# A Minibinder on a LysM Protein, Swap by Swap

What is the target? It is a LysM peptidoglycan-binding domain-containing protein from Bacteroidota. LysM domains are best known for recognizing peptidoglycan, the polymer of bacterial cell walls.

Target sequence: MRPLLPLFALCLFIGSAFSQTTPKGTPPPPPPPLLTSKDSLLLVVANGKKFVQHPVKAKQTLYSISKYYSLSMEELYEYNPSLRTDPTLRAGMRLKIPIPNLAIKRYKNKKFVVSKNTPIYYVVQEGDNLYQICKRHFDMPVDSIAKRNNLKNSNIRPGQILLVAWMGTEGVLPEWRPTRQFTASDALKAKYEEAKAKRREVDSQGVCFWQKDSKEKGDLYALHREAAIGTPICVTNPMGGRSVYAKVIGRIPEGYERNVEVVLSPEAARNIGARDPKFFVKVKFLK

Where is the site? It combines helical residues, among them Leu62, Tyr63, Lys67, Met73 and Tyr77, with loops that include Lys59, Thr61 and the stretch from Asp86 to Arg90. The surface is therefore part greasy, part basic, with prolines and backbone groups exposed in the loops.

What sits on it? A 63-residue minibinder with three helices.

Starting design: SAQEFLVELEEIIMATKDPKKRRKLIKLYFEALRIFHENYGNPDLDEEKVERKYARKIARVLA

Structure prediction before any mutation:
């Protein structure tokens, strides 16, 4: 009795017959939120990092959860190691999810809407006091959390649940994830350092250009006048000292001004804090 | 959609009792998941073509 599902697997093809309802070139709609304002996120702090316990619901997958939190699959597996061998999720499971500080809304602003925000609760641990929680973990005035929780004095106990913040129901935006950007740049840095043993490092500087309005995702690439195609270069924004490694994929076209030193992918430019379509950079590359 | 496909494949995996078939289905799940995740938001990926390819592979495992 087999049931079970050979016919169910074949039903997957029926859905494909309606592909005409999704026009080409139209961006896909954002996925529906995985959490609502009726959910609660329990937060812990470990080694200076913030983690929430994501409550798995029916029809959620590693795919939808990784998109919602802007995580790589490897990051999900790192904090949830059983998923490396069995990817199936059941409702009621709790997944440990690293949350960047940028996704944690500590205050209600003028446009705050209750229905668009999921509350975040801190679980008081042994040795905690309000000053440590407020200042060390959230950089907030003590009175803010005390008022928020209707505390009449500063007494808190281990296991006590304190409302500390909110996360938007949109989840975590990719640009809030410095770890993802950092990991891609670190791989290119490793290639750069390996090649440096056999080549001369050259310092250069000039204008960086990038397509500020581009919605292109993820990749760290560059156009450069001299660096060998296929090799990484290091680009530094001196306004803040941030650096990124990017792979050279071509030459700068002749239509660019002579003072343009590098053309960066949008992700690479954002990695080093670019705001304007043109800005000054320092470049290191290998000859 | 990629999400609906993965939901359905998880249901098939959970319903499959033969451990050898189950391991093969899990391998196909990880392959499809990697493709969809690496290509999230990529307009050049034909998600329906990937789904059809993997549906055929799933059918062969269950045969």
């Amino acid at each position: 009795m087999r049931p079970l599902l050979p016919l169910f697997a074949l039903c997957l093809f029926i859905g494909s017959a309606f592909s005409q309802t999704t026009p080409k070139g139209t961006p896909p709609p954002p996925p529906p939120p995985l959490l609502t304002s009726k959910d609660s996120l329990l937060l812990v702090v470990a080694n200076g990092k913030k983690f929430v316990q994501h409550p798995v619901k029916a029809k959620q997958t590693l795919y939808s959860i990784s998109k919602y939190y802007s995580l790589s699959m490897e990051e999900l597996y790192e904090y949830n190691p059983s998923l490396r061998t069995d990817p199936t999720l059941r409702a009621g499971m709790r997944l440990k999810i690293p949350i960047p500080n940028l996704a944690i809304k500590r205050y209600k602003n003028k446009k705050f809407v209750v229905s668009k925000n999921t509350p975040i609760y801190y679980v008081v641990q042994e040795g905690d006091n309000l000053y440590q929680i407020c200042k060390r973990h959230f950089d907030m005035p003590v009175d803010s959390i005390a008022k928020r929780n209707n505390l009449k004095n500063s007494n808190i106990r281990p296991g006590q649940i304190l409302l500390v913040a909110w996360m938007g129901t949109e989840g975590v935006l990719p640009e809030w994830r410095p770890t993802r950007q950092f990991t891609a740049s670190d791989a290119l840095k490793a290639k750069y350092e390996e090649a440096k043993a056999k080549r001369r490092e050259v310092d250069s500087q000039g204008v960086c250009f990038w397509q500020k309005d581009s919605k292109e995702k993820g990749d760290l690439y560059a156009l450069h006048r001299e660096a060998a195609i296929g090799t990484p270069i290091c680009v530094t924004n001196p306004m803040g000292g941030r650096s990124v490694y990017a792979k050279v994929i071509g030459r700068i076209p002749e239509g660019y001004e002579r003072n343009v030193e590098v053309v960066l992918s949008p992700e690479a430019a954002r990695n080093i804090g670019a705001r304007d379509p043109k800005f000054f950079v320092k470049v290191k590359f290998l000859k | 959609s990629a999400q609906e496909f993965l939901v359905e494949l998880e249901e098939i995996i959970m319903a499959t009792k033969d451990p050898k078939k189950r391991r093969k289905l899990i391998k196909l799940y990880f392959e499809a998941l990697r493709i969809f995740h690496e290509n999230y938001g990529n307009p050049d990926l034909d998600e329906e073509k990937v789904e059809r390819k993997y549906a055929r592979k799933i059918a062969r495992v269950l045969a």

In the starting model, the binder's first two helices do most of the work. Ala2, Leu6, Leu33 and Phe36 gather around target Tyr63, while Ile26, Tyr29 and Phe30 cover target Pro87.

How far can the answers be trusted? Every structure and outcome here is computed; nothing has been measured in an assay. Each mutant is compared with the working design, meaning the best one so far.

## 1. E48W

Problem: Glu48 is on the binder's third helix. Does E48W render the binder less effective at binding the target?

Solution: Yes, the prediction is a far less effective binder, so the starting design remains the working design. Glu48 hydrogen-bonds to target Ser19. Trp48 has no steady contact with the target, and the binder's pose shifts. A likely reason is that a large, greasy indole cannot stand in for a small charged group that has a polar partner.

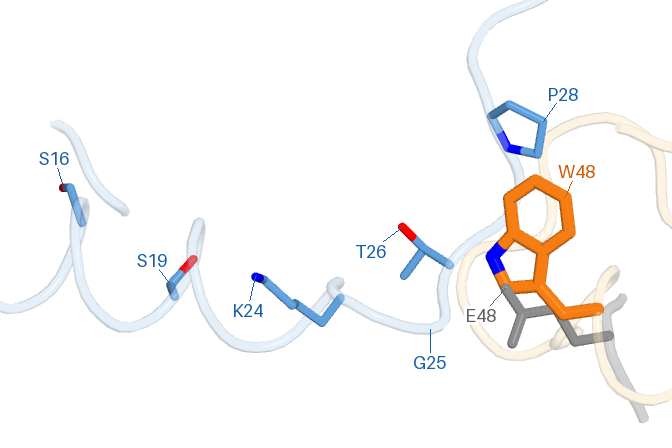
Close-up of E48W, with the old side chain gray, the new one orange and target residues blue, including Ser16, Ser19, Lys24 and Pro28. The close-ups each come from a single predicted structure, whose polar contacts are dashed; the text goes by what most predictions agree on, which may be fewer bonds.

## 2. I12R

Problem: Ile12 is on the first helix. I'm tempted to drop I12R from the panel. Would that mean missing a better binder?

Solution: No, the mutant is predicted to bind about the same, and the working design stays as it is. Neither Ile12 nor Arg12 holds a steady contact with the target. The pose does shift, but with no partner on either side of the swap, the new positive charge probably has little to act on.

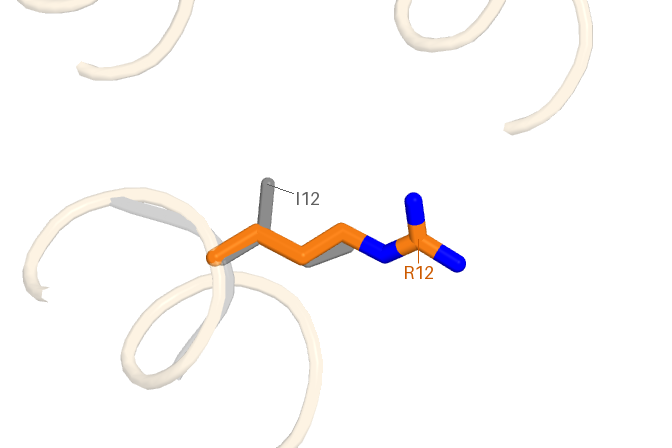
Close-up of I12R, with the old binder laid onto the new pose and no target residue close enough to be drawn.

## 3. R34E

Problem: Arg34 is on the second helix. Does R34E leave binding unchanged?

Solution: No, predicted binding goes up, and R34E becomes part of the working design. The contacts do not explain why: neither Arg34 nor Glu34 steadily touches the target, though the pose shifts. One tentative reading is that a negative charge is more at ease than a positive one near a surface that carries several lysines.

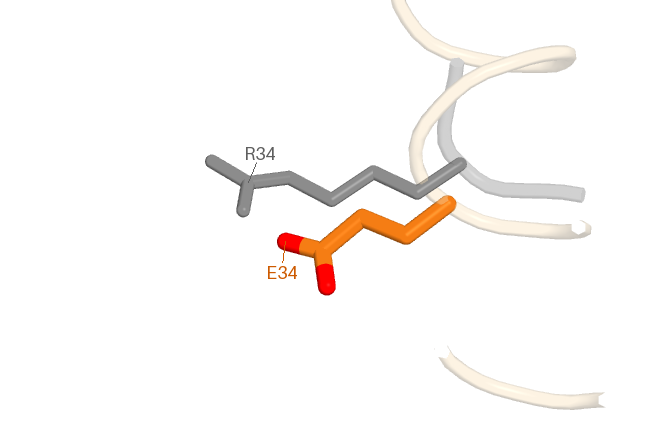
Close-up of R34E, with no target residue close enough to be drawn.

## 4. E8A

Problem: Glu8 is on the first helix. Does E8A render the binder less effective at binding the target?

Solution: No, it is expected to be about equally effective, and the working design keeps Glu8. The glutamate lies against target Phe13; the smaller Ala8 rests on target Leu10 instead. One modest contact replaces another, and neither uses the glutamate's charge, which may be why so little changes.

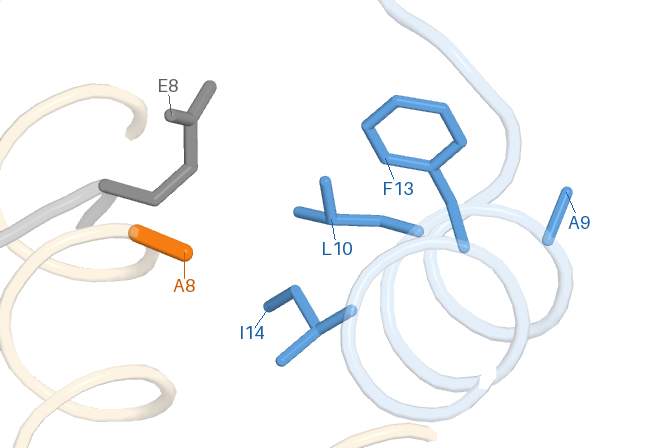
Close-up of E8A beside target residues Ala9, Leu10, Phe13 and Ile14.

## 5. F36L

Problem: Phe36 is on the second helix. I'm tempted to drop F36L from the panel. Would that mean missing a better binder?

Solution: No, drop it; predicted binding declines sharply, and Phe36 stays. Both side chains pack against target Tyr63, so the contact survives in name. Leucine, however, is smaller and has no aromatic ring, and probably fills the space against the tyrosine less well. The pose also shifts: binder His37 picks up contact with Tyr63, while Glu10 loses its packing on target Thr88.

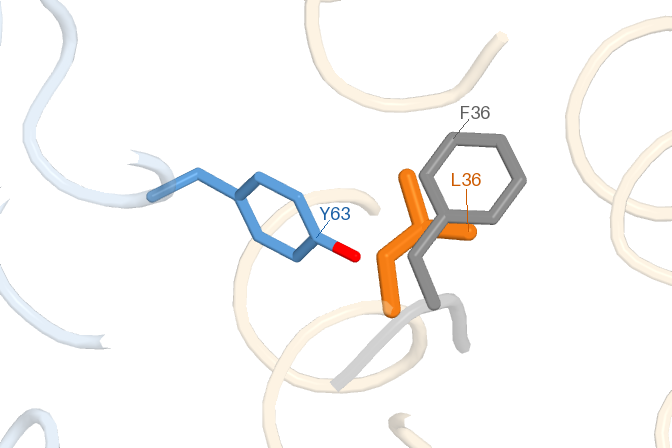
Close-up of F36L against target Tyr63.

## 6. E10G

Problem: Glu10 is on the first helix. Does E10G leave binding unchanged?

Solution: No, predicted binding goes down, and by a wide margin, so the working design keeps Glu10. That side chain packs on target Thr88 and hydrogen-bonds to the backbone of target Leu89. Glycine has no side chain to do either, and it also tends to loosen a helix. The model does not settle on a trustworthy placement for this mutant, so its new contacts cannot be read.

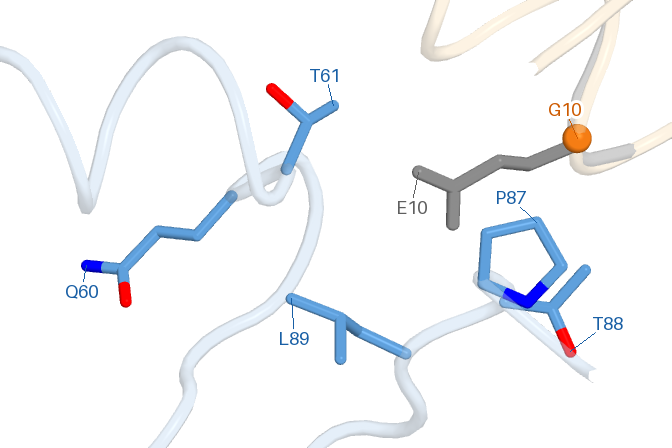
Close-up of E10G, laid onto the earlier design's pose, near target residues Gln60, Thr61, Pro87, Thr88 and Leu89.

## 7. I12M

Problem: Position 12, on the first helix, comes up again. Does I12M render the binder less effective at binding the target?

Solution: No, it is predicted to be about equally effective, and Ile12 remains in the working design. Ile12 makes no steady contact, and Met12 only grazes target Pro6 and Leu10. Such a light greasy touch probably adds too little to matter. Arginine at this position also leaves the prediction about level, so the site appears tolerant.

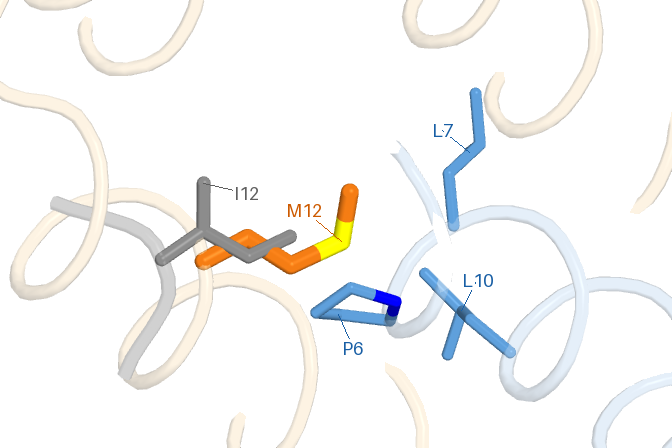
Close-up of I12M near target residues Pro6, Leu7 and Leu10.

## 8. H37D

Problem: His37 is on the second helix. I'm tempted to drop H37D from the panel. Would that mean missing a better binder?

Solution: Yes, keep it; the mutant is predicted to bind better, and H37D joins R34E in the working design. His37 has the longer list of contacts: hydrogen bonds to target Ser66 and the backbone of Leu71, another from its own backbone to Lys67, and packing on Lys67, Ser72 and Met73. Asp37 keeps the packing on Met73 and forms a salt bridge with Lys67. A negative charge facing a lysine plausibly outweighs the contacts lost.

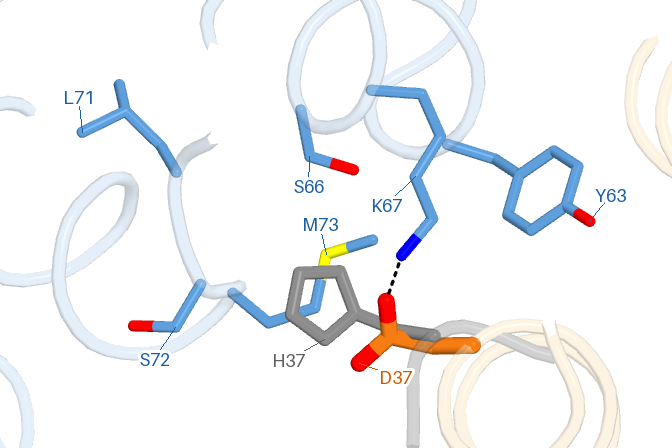
Close-up of H37D among target residues Tyr63, Ser66, Lys67, Leu71, Ser72 and Met73.

## 9. F30H

Problem: Phe30 is on the second helix. Does F30H leave binding unchanged?

Solution: No, predicted binding goes down, and Phe30 stays. The phenylalanine packs across target Tyr77, Arg84, Thr85 and Pro87. His30 keeps only Pro87 and adds a hydrogen bond to the backbone of Arg84. The pose shifts too, and binder Glu8, Met14 and Ile26 lose their packing on target Leu10, Thr88 and Pro87 respectively. The smaller, more polar ring probably covers this greasy patch less well.

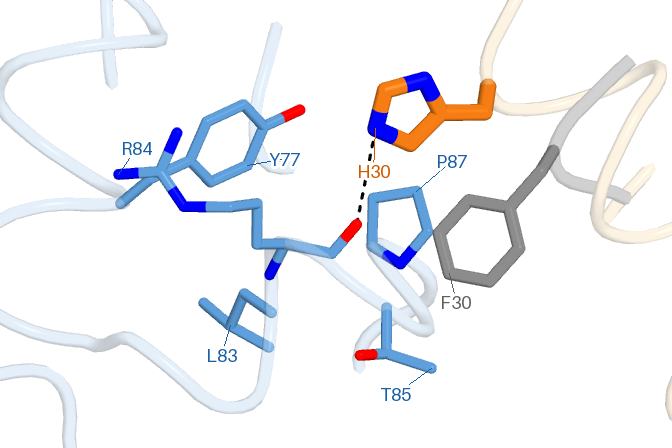
Close-up of F30H among target residues Tyr77, Leu83, Arg84, Thr85 and Pro87.

## 10. Y40D

Problem: Tyr40 sits in a loop after the second helix. Does Y40D render the binder less effective at binding the target?

Solution: Yes, far less effective by prediction, so Tyr40 stays. It packs on target Tyr63 and Lys67. Asp40 gains a hydrogen bond to Tyr63 and a salt bridge with Lys67, yet loses the packing on Tyr63. The likely lesson is that a small charged group does not replace a broad aromatic one here, even with a lysine in reach.

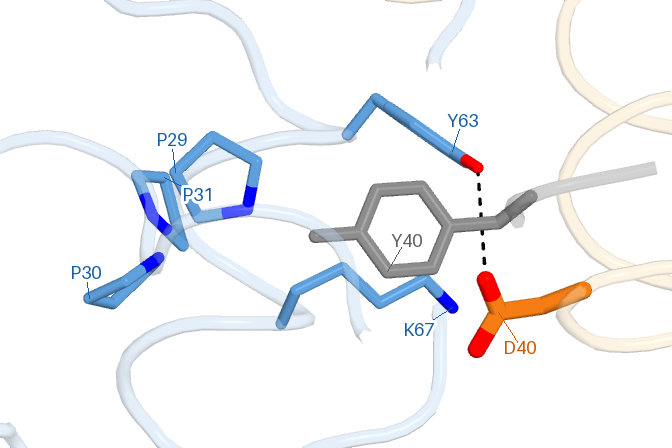
Close-up of Y40D near target residues Pro29, Pro30, Pro31, Tyr63 and Lys67.

## 11. E10N

Problem: Position 10, on the first helix, returns with a different side chain. I'm tempted to drop E10N from the panel. Would that mean missing a better binder?

Solution: Yes, keep it; predicted binding improves, and E10N joins R34E and H37D in the working design. Asn10 does just what Glu10 does, packing on target Thr88 and hydrogen-bonding to the backbone of Leu89. Elsewhere, Glu8 and Met14 lose contacts with target Leu10 and Thr88. The contacts therefore do not explain the gain; perhaps a neutral amide simply suits this spot better than a charge.

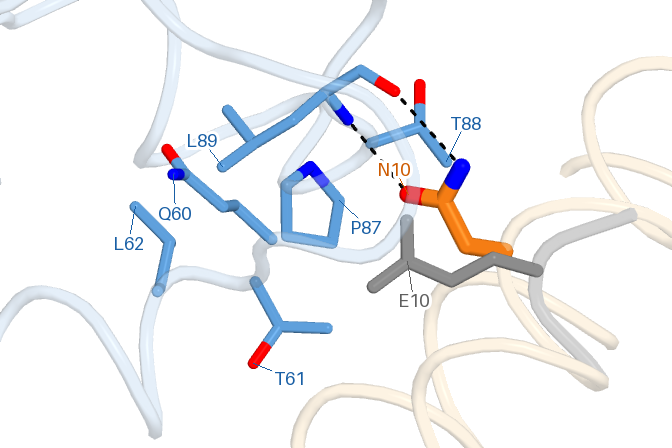
Close-up of E10N among target residues Gln60, Thr61, Leu62, Pro87, Thr88 and Leu89.

## 12. E11K

Problem: Glu11 is on the first helix. Does E11K leave binding unchanged?

Solution: No, predicted binding goes down sharply, and Glu11 stays. In the working design neither Glu11 nor Lys11 steadily touches the target, so the contacts do not account for the drop. The starting model offers a clue: there, Glu11 forms a salt bridge with target Lys59. Reversing the charge may set two positive groups near each other.

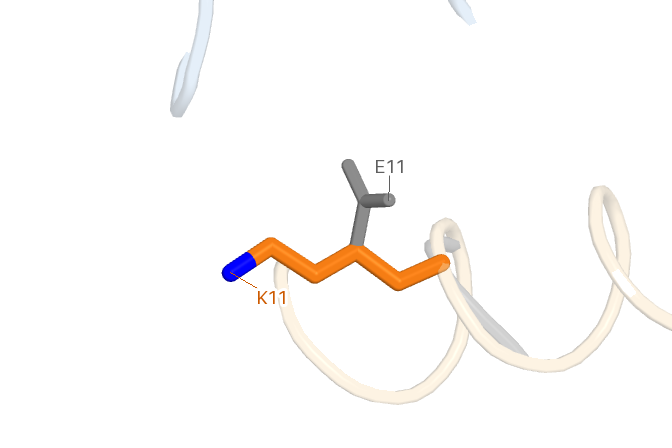
Close-up of E11K, with the old binder laid onto the new pose and no target residue close enough to be drawn.

## 13. E4N

Problem: Glu4 is near the start of the first helix. Does E4N render the binder less effective at binding the target?

Solution: No, it is predicted to be about equally effective, and the working design keeps Glu4. Neither side chain has a steady contact with the target, so losing the charge here probably costs nothing at the interface.

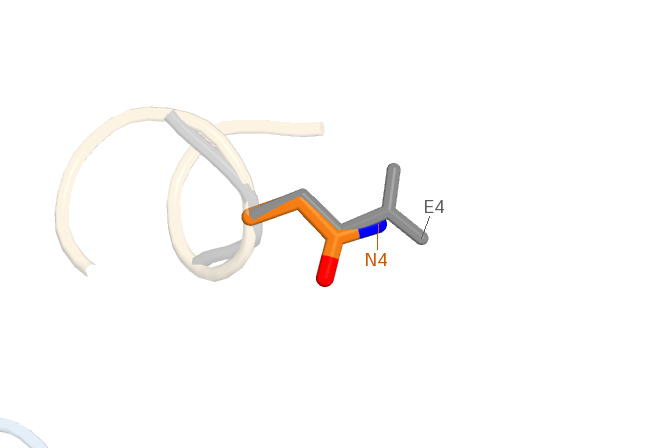
Close-up of E4N, with the old binder laid onto the new pose and no target residue close enough to be drawn.

## 14. V7Y

Problem: Val7 is on the first helix. I'm tempted to drop V7Y from the panel. Would that mean missing a better binder?

Solution: No, the mutant is expected to bind about the same, and Val7 stays. Val7 packs on target Lys59; the larger Tyr7 reaches Thr61 as well. Binder Gln3 also gains a hydrogen bond to the backbone of target Ser64, but binder Leu33 loses its packing on target Leu62. Gains and losses may roughly cancel.

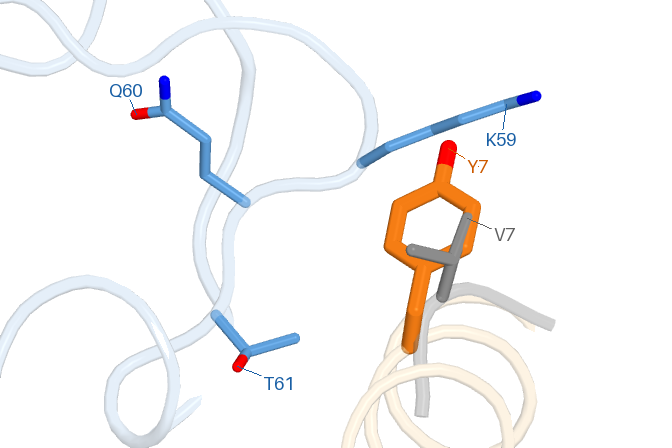
Close-up of V7Y near target residues Lys59, Gln60 and Thr61.

## 15. L62F

Problem: The binder's own Leu62 is near the end of the third helix. Does L62F leave binding unchanged?

Solution: Yes, about unchanged by prediction, so Leu62 stays. It makes only a faint contact with target Leu4, and Phe62 makes no steady one. With so little at stake, the extra size probably finds nothing to press against.

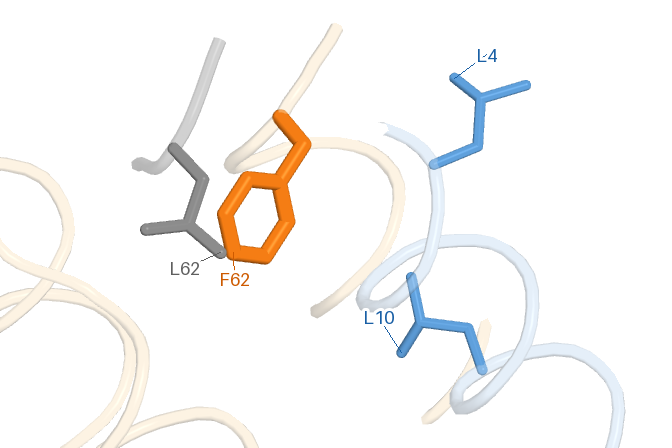
Close-up of L62F near target residues Leu4 and Leu10.

## The design that emerges

Which design is the overall best? It is the starting design with E10N/R34E/H37D, and it is predicted to bind far better than the start.

Final sequence: SAQEFLVELNEIIMATKDPKKRRKLIKLYFEALEIFDENYGNPDLDEEKVERKYARKIARVLA

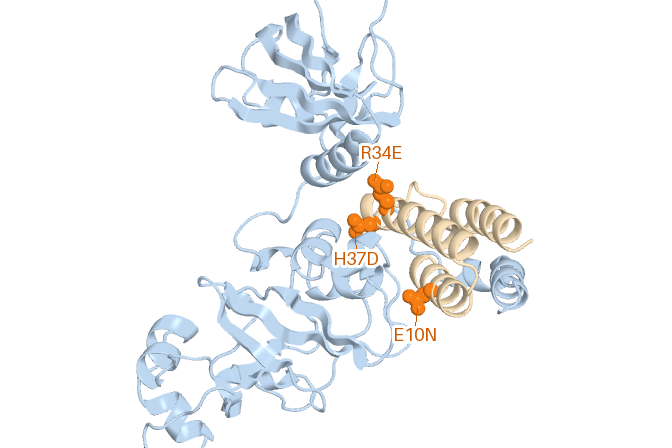
The whole final complex, with the target pale blue, the binder pale orange and the side chains that differ from the start shown as orange spheres.

## What this target wants from a binder

Problem: Which positions carry the interface, and what does each need?

Solution: The predictions favor aromatic side chains at three places on the binder. Phe36 packs on target Tyr63, Tyr40 covers Tyr63 and Lys67, and Phe30 spans Arg84, Thr85 and Pro87. Shrinking or polarizing any of them is predicted to hurt.

Position 10 favors a polar side chain that can reach the backbone of target Leu89. Asparagine is predicted to beat glutamate, and glycine fails badly. Position 37 favors an acid facing target Lys67, but the same acid at position 40 does not make up for a lost tyrosine.

Charge seems to matter beyond direct contact. The predictions favor glutamate over arginine at position 34 and over lysine at position 11, though the contacts explain neither fully. Glu48 is also best left alone, at least where tryptophan is the alternative.

Positions 4, 7, 8, 12 and 62 tolerate the swaps tried, so they offer freedom but no predicted gain so far. What should a designer avoid? Trimming the aromatic core, adding positive charge beside the target's lysines, and assuming that a longer list of contacts means a better binder.